# Side-chain swaps in a nanobody against a Fis family regulator

The surface this nanobody covers is a largely hydrophobic patch of helices and neighbouring loops, edged with polar side chains. It belongs to a Fis family transcriptional regulator from a Bacteroidota bacterium, and the sequence used may be a single domain of that protein.

Target: MMEVIALAGVVLSQASKLKENETVGKAVEGVIKWIGSALGKPSAREKLQQIEANQQVEDNVNSIKANLEFVLEDNQALQSQLAAKLEELQNLMQKEGIPMPSKTNTMNITGNENIGFQDINAQGNINITR

Starting binder: QVQLQESGGGLVQAGGSLRLSCAASGTTILFSDAGWYRQAPGKEREFVATINFLGSTKYADSVKGRFTISRDNAKNTVYLQMNSLKPEDTAVYYCAVKSVLRPNKEYWGQGTQVTVSS

Folding the sequences together gives this model.
């Protein structure tokens, strides 16, 4: 479930920009509120507030991700809840034709591994969706 | 409805360069991994390059050092910069996007022809 936490980090890094859309912004607030509740610490709540205020975003997002890794370790139910919140956000962004965040294409997260298309093989079992 | 539109293909002399673009609509690539694949006549489709949602890249050995994959999430677009092109690079190039949260959902473009003449 490291990908779910990494994706939450991407959302947090773009939170102030994503909230410019009213519908998507409410879903972003839902993700942030869920994270604050799951971590249950005043310091995490403060860092999330700073993220929403576009303050020290990179450092605060890295801190929140580290805390999520600790709290979600071996907790399948919480991992599933976070994934569900992110999927709701993704679905709303697709429906809204969402404007992309102003930050450029890369969140360079140290230790990021190659994630290629593991489900695509040389036999060409490829479904073309239009 | 998700659509991927490739562009930038064409005829180029060996040693030349092309830049392919893949514009996505109906989905955000922010939550997706992306890649380029190619298929030459009479051959199976083969991997060229991928870039994950975090920006990490992987390349086929045959294109390392010559091709660069990139993404611009603000434009919802994936790119393939192809330099030092060889006749062996002649193929139809396909863009693919795969959802991080729904990994069995893959989307493909219709392909763009790249022809490298001697």
């Amino acid at each position: 479930m490291m990908e779910v936490i990494a994706l939450a980090g991407v959302v947090l890094s773009q939170a102030s920009k994503l909230k410019e859309n009213e519908t998507v912004g409410k879903a972003v607030e839902g993700v942030i509120k869920w994270i604050g509740s799951a971590l249950g610490k005043p310091s995490a709540r403060e860092k999330l507030q700073q993220i929403e205020a576009n303050q020290q975003v990179e450092d605060n997002v890295n801190s929140i991700k580290a805390n999520l890794e600790f709290v979600l370790e071996d907790n399948q139910a919480l991992q599933s809840q976070l994934a569900a919140k992110l999927e709701e956000l993704q679905n709303l962004m697709q429906k809204e034709g969402i404007p992309m965040p102003s930050k450029t294409n890369t969140m360079n997260i140290t230790g990021n591994e190659n994630i290629g298309f593991q489900d695509i093989n040389a036999q060409g079992n490829i479904n073309i969706t239009r | 409805q998700v659509q991927l539109q490739e562009s930038g293909g064409g005829l180029v002399q060996a040693g030349g360069s092309l830049r392919l673009s893949c514009a996505a609509s109906g989905t955000t690539i922010l939550f997706s991994d992306a890649g380029w694949y190619r298929q030459a006549p009479g051959k199976e489709r083969e991997f060229v390059a991928t870039i994950n949602f975090l920006g990490s890249t992987k390349y086929a050995d045959s294109v390392k050092g010559r091709f660069t994959i990139s993404r611009d999430n603000a434009k919802n677009t994936v790119y393939l910069q192809m330099n030092s092109l060889k006749p062996e690079d002649t193929a139809v190039y396909y863009c693919a996007v795969k959802s991080v949260l729904r990994p069995n959902k893959e989307y493909w473009g219709q392909g763009t022809q790249v022809t490298v003449s001697s």

All structures here are computed models, and all binding outcomes are predictions rather than measurements. Numbering runs sequentially along each chain, not by an antibody scheme.

At the start, the binder's CDR1 sets Phe31 among target Leu7, Val11, Leu86, Leu89, Gln90 and Met93. In CDR2, Phe53 lies against target Ala6, Leu7, Val10 and Ile115. Binder Asp33, Tyr37, Ala96 and Lys98 surround target Phe117, while Arg102 of CDR3 forms a salt bridge with target Glu87. Each variant is built on, and compared with, the best design so far, called the template.

## F53Y

With F53Y, binding is expected to decrease relative to the template. Binder Phe53 touches only nonpolar target side chains, and the tyrosine variant cannot be placed reliably. The cost of burying a hydroxyl there is a plausible cause.

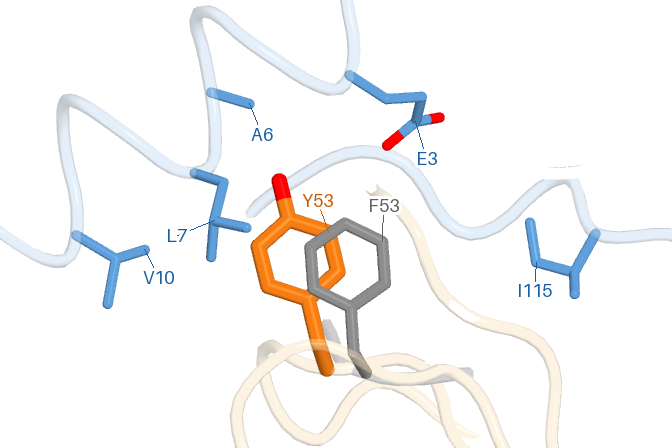
F53Y, with the old side chain in gray, the new one in orange, and target Glu3, Ala6, Leu7, Val10 and Ile115 in blue. Only one of the repeated predictions is pictured each time, with dashes for its possible hydrogen bonds; only those that persist from model to model count as bonds in the text.

## N52D

N52D makes predicted binding weaker. Asn52 of CDR2 hydrogen-bonds to the backbone of target Glu113 and rests against target Ile115. The variant has no dependable pose, but aspartate lacks the amide's hydrogen-bond donor and brings negative charge near a glutamate, either of which could hurt.

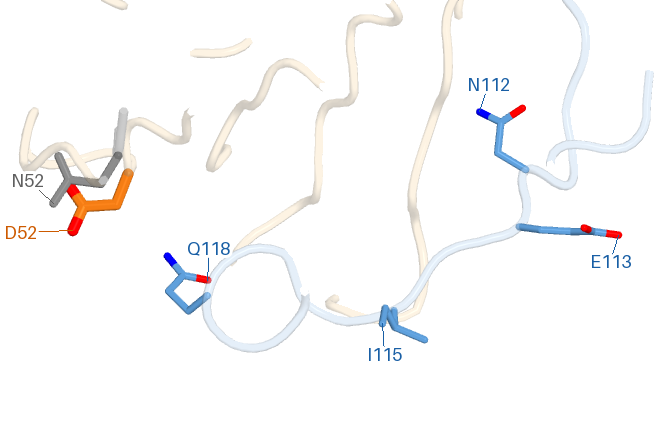
N52D beside target Asn112, Glu113, Ile115 and Gln118.

## L54W + A96V

L54W + A96V yields a binder modelled as looser than the template. Leu54 of CDR2 contacts target Ile109 and Asn112, and Ala96 of CDR3 contacts target Phe117. Both swaps add bulk and may crowd the interface, though the uncertain model singles out neither.

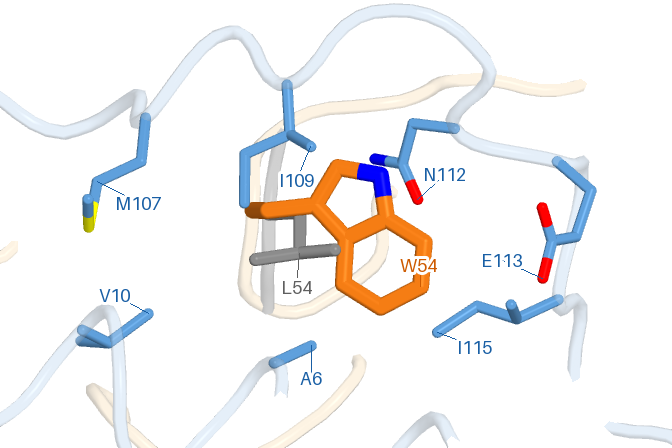
L54W laid onto the template's pose, near target Met107, Ile109 and Asn112.

## L54Q + E106V

Against the template, L54Q + E106V is predicted to leave a poorer binder. Glutamine replaces the leucine lying against target Ile109, while Glu106 of CDR3 has no lasting contact to lose. No trustworthy complex emerges, so the contacts do not explain the decline.

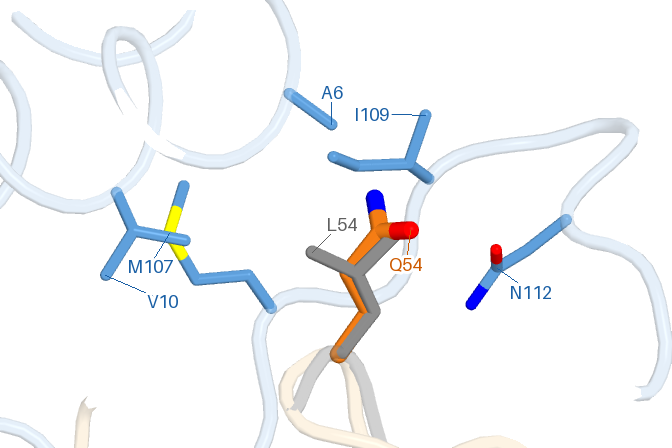
L54Q laid onto the template's pose, with target Ala6, Val10, Ile109 and Asn112.

## L54Q + K98R

The L54Q + K98R variant looks like an improvement in the model. The binder shifts, and its residue 54 trades target Ile109 and Asn112 for Ala6. In CDR3, Lys98 leans on target Phe117, whereas its arginine replacement finds no consistent partner. Binder Phe53 also leaves target Ile115, and binder Trp108 leaves target Ile120.

These changes, mostly losses, do not account for the gain, and neither swap is tested alone. Both enter the template.

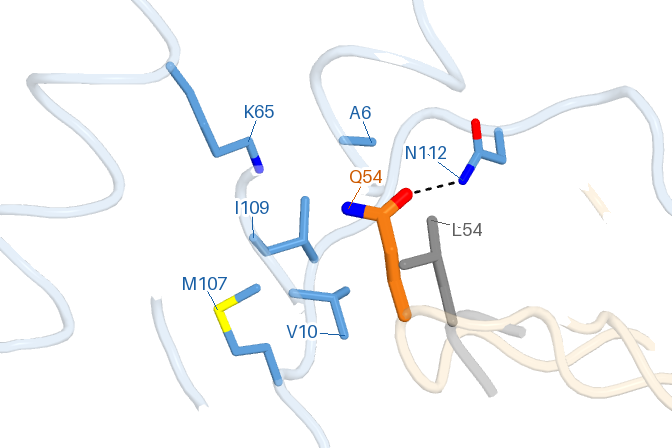
L54Q with target Ala6, Val10, Ile109 and Asn112.

## T28S + E106V

With T28S + E106V, binding is expected to increase. In the template, Thr28 of CDR1 touches target Met93 and Pro99 and hydrogen-bonds to the latter's backbone. Ser28 instead meets target Gln90 and hydrogen-bonds to Gln94. Binder Val106 reaches target Ile120 and Ile126, suitably nonpolar partners, where glutamate made no stable contact.

The pose moves again. Binder Phe31 gains target Met100 and a backbone hydrogen bond to Gln90, and binder Arg98 pairs with target Glu3. CDR1 gives up contacts with target Val10 and Val11, along with the bond from its Gly26 to target Gln94. Both swaps are kept. Since E106V also appears in an earlier losing pair, its value may depend on context.

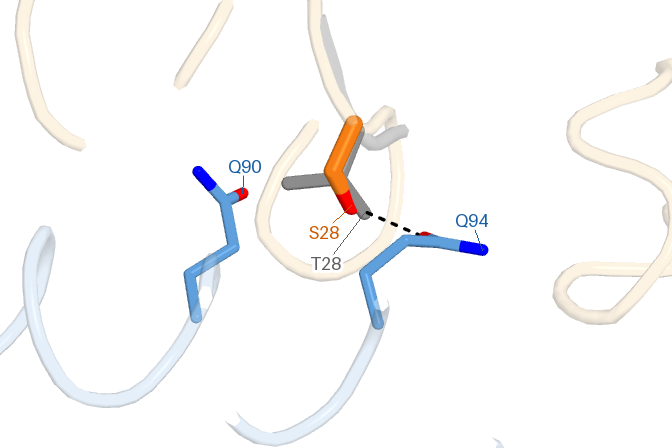
T28S near target Gln90 and Gln94, with the old binder laid onto the new pose.

## S56L

S56L makes computed binding stronger. This CDR2 position keeps its backbone hydrogen bond to target Asn114, and the longer side chain now reaches target Lys103. Contact with the lysine's hydrocarbon stem may supply the gain. Leu56 is carried forward.

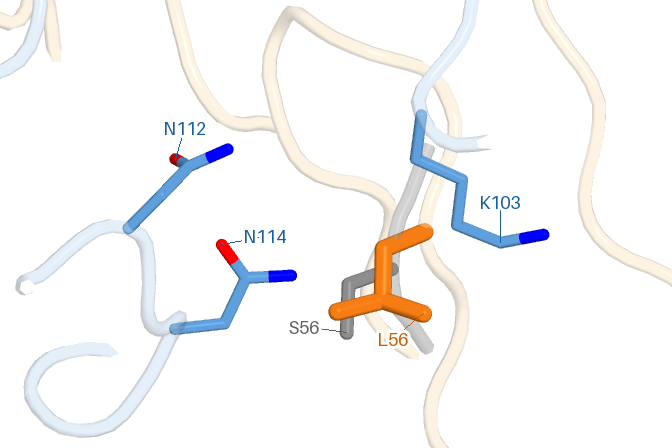
S56L beside target Lys103, Asn112 and Asn114.

## D33N + F53W

D33N + F53W yields a binder predicted to be far tighter than the template. Asp33 of CDR1 sits close to the like charge of target Glu3. Neutral Asn33 hydrogen-bonds to that glutamate and stays against target Phe117. Binder Trp53 retains phenylalanine's contacts with target Leu7, Val10 and Met100, adds Ala6, and also hydrogen-bonds to Glu3.

Elsewhere, binder Arg98 exchanges its Glu3 salt bridge for a hydrogen bond to the backbone of target Gly116. Binder Phe31 gains target Leu86, while framework Phe47 loses target Gln118. Replacing a repulsion with two hydrogen bonds probably drives the result, but the credit cannot be divided. Both swaps join the template.

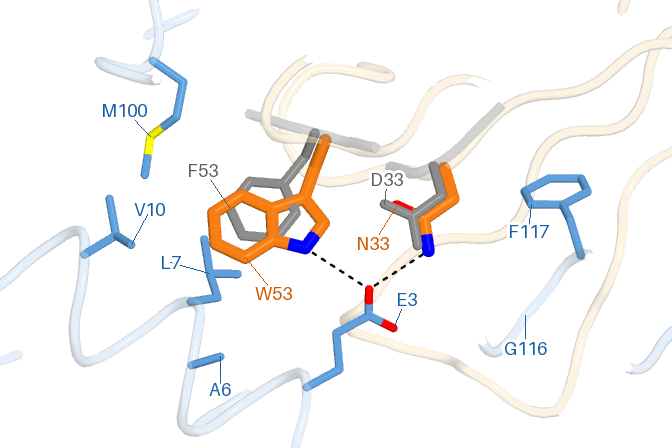
D33N + F53W with target Glu3, Ala6, Leu7, Val10, Met100 and Phe117.

## F31Y

Against the template, F31Y is predicted to leave a far poorer binder. Binder Phe31 nests among target Leu7, Leu86, Leu89, Gln90, Met93 and Met100. Adding one hydroxyl leaves no convincing pose, suggesting that this pocket has little tolerance for extra length or polarity.

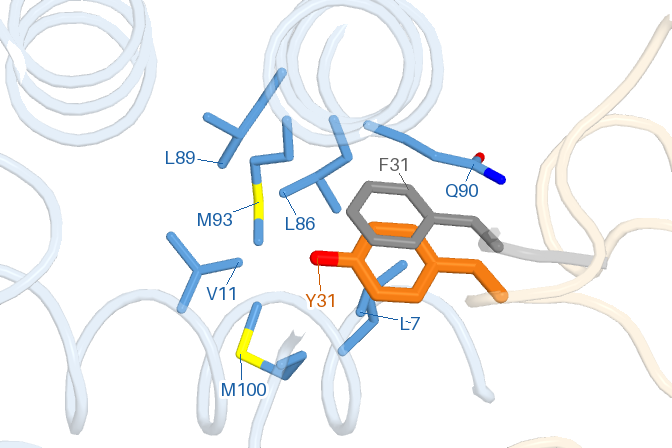
F31Y among target Leu7, Leu86, Leu89, Gln90, Met93 and Met100.

## F31R + N33L

F31R + N33L looks like a large step backward in the model, and its placement is unresolved. Arginine would bring charge into the target's hydrophobic pocket, and leucine cannot reproduce the hydrogen bond from binder Asn33 to target Glu3. Either could be responsible.

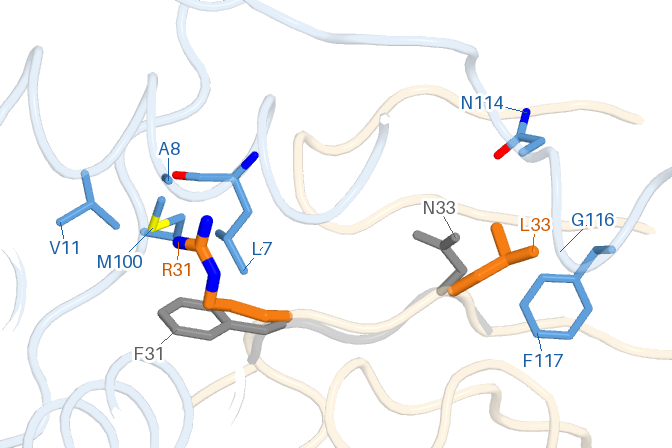
F31R + N33L laid onto the template's pose, near target Leu7, Val11, Met100 and Phe117.

## L30M

With L30M, binding is expected to stay about level. Leucine and methionine at this CDR1 position both touch target Met93 and Met100, so the two nonpolar chains seem to do the same job. The template keeps Leu30.

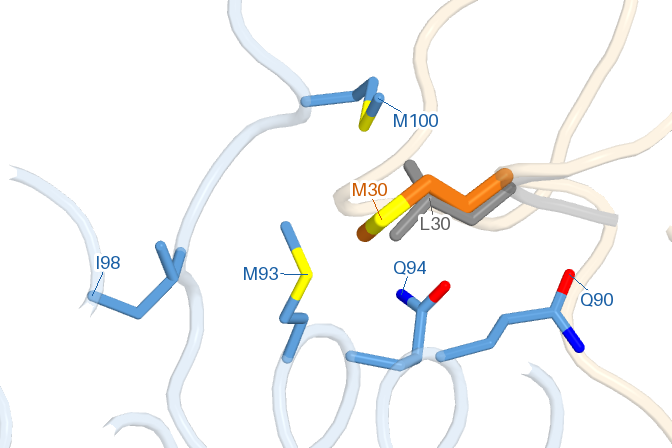
L30M beside target Met93, Ile98 and Met100.

## L56F

L56F makes little difference to predicted binding. In the current template, binder Leu56 only grazes target Asn114, whereas phenylalanine spreads over target Lys103, Met107, Ile109 and Glu113. Why the wider contact brings no benefit is unclear. Leu56 stays.

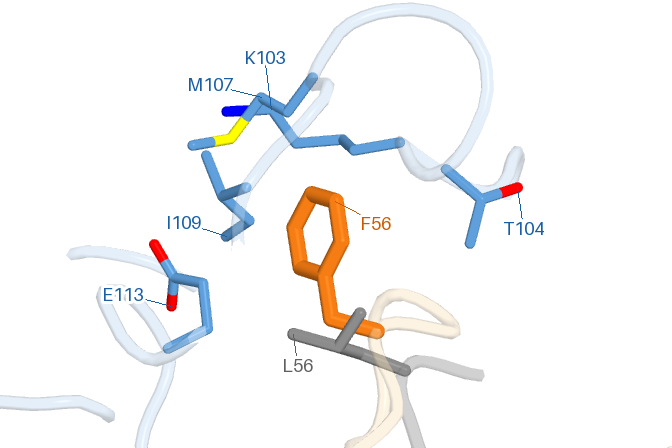
L56F with target Lys103, Met107, Ile109 and Glu113.

## T27D + F31I

T27D + F31I yields a binder modelled as far looser, with no reliable pose. Thr27 of CDR1 by now has no persistent target contact, while binder Phe31 fills the pocket. Isoleucine is hydrophobic but smaller and branched, so it may fit poorly, although the new charge at binder position 27 could also contribute.

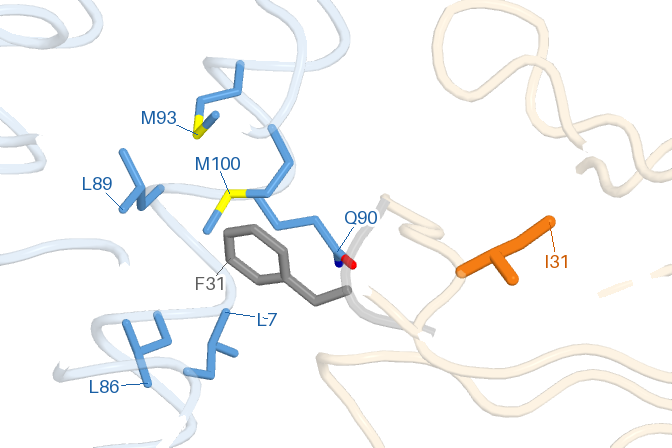
F31I laid onto the template's pose, among target Leu7, Leu86, Leu89 and Met93.

## V100D + N104G

Against the template, V100D + N104G is predicted to leave a much poorer binder. In CDR3, Val100 lies against target Glu3, Val4 and Leu7, and Asn104 just brushes target Ile126. The variant's geometry is uncertain. Aspartate may repel target Glu3 and sacrifice nonpolar contact, while glycine may loosen the loop.

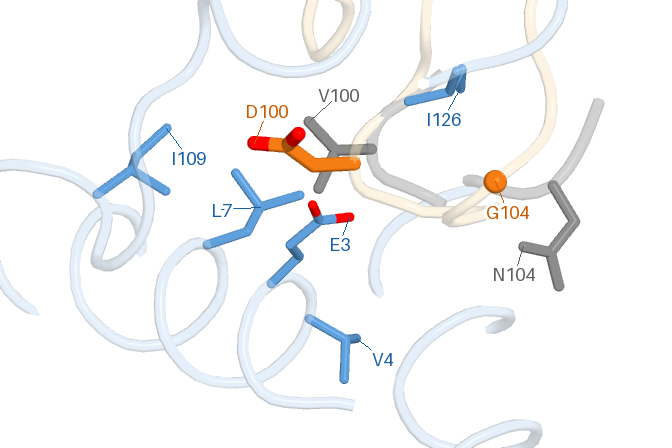
V100D + N104G with target Glu3, Val4, Leu7 and Ile126.

## R98K + V100N

R98K + V100N looks like a major setback for predicted binding. Binder Arg98 hydrogen-bonds to the backbone of target Gly116, touches Phe117 and forms a salt bridge with Asp119. Lysine meets only target Ile115. Binder Asn100 keeps valine's contact with target Glu3 but loses Val4 and Leu7.

Although binder Leu101 picks up target Leu7, binder Phe31 loses target Leu89, and binder Asn33 and Trp53 both lose their hydrogen bonds to Glu3. Together the swaps appear to unsettle the interface well beyond CDR3.

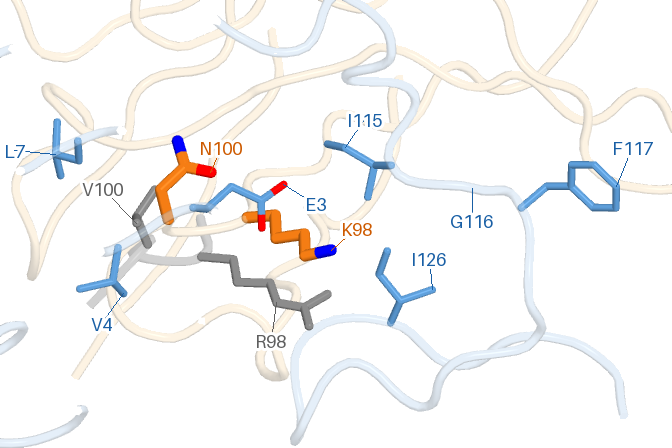
R98K + V100N with target Glu3, Val4, Leu7, Ile115, Gly116 and Phe117.

## T28S + D33N + F53W + L54Q + S56L + K98R + E106V

The best design carries these seven swaps and is predicted to bind far better than the starting nanobody, with a confidently modelled interface.

Final binder: QVQLQESGGGLVQAGGSLRLSCAASGTSILFSNAGWYRQAPGKEREFVATINWQGLTKYADSVKGRFTISRDNAKNTVYLQMNSLKPEDTAVYYCAVRSVLRPNKVYWGQGTQVTVSS

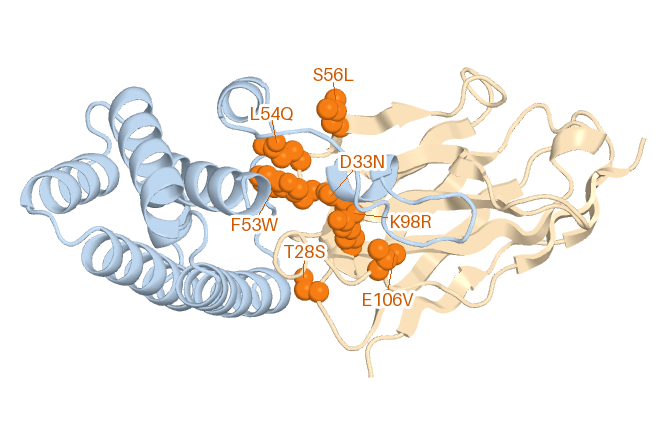
The final complex, with the target in pale blue, the binder in pale orange and the side chains changed from the start as orange spheres.

## What the predictions favor

The predictions favor phenylalanine at binder position 31, in the target's leucine- and methionine-lined pocket. Beside target Glu3, they favor neutral hydrogen-bond donors, supplied together by binder Asn33 and Trp53, whose ring also covers nonpolar helix surface. In CDR3, the preferred set is Arg98 toward target Gly116 and Asp119, Val100 against target Val4 and Leu7, and Val106 against target Ile120 and Ile126. Small, polar Ser28 on the binder suits target Gln90 and Gln94.

Binder positions 30 and 56 each tolerate another hydrophobic side chain. The models argue against replacing binder Phe31, placing acidic groups near target Glu3 or Glu113, and making binder position 100 polar, though that last change is only seen alongside other swaps.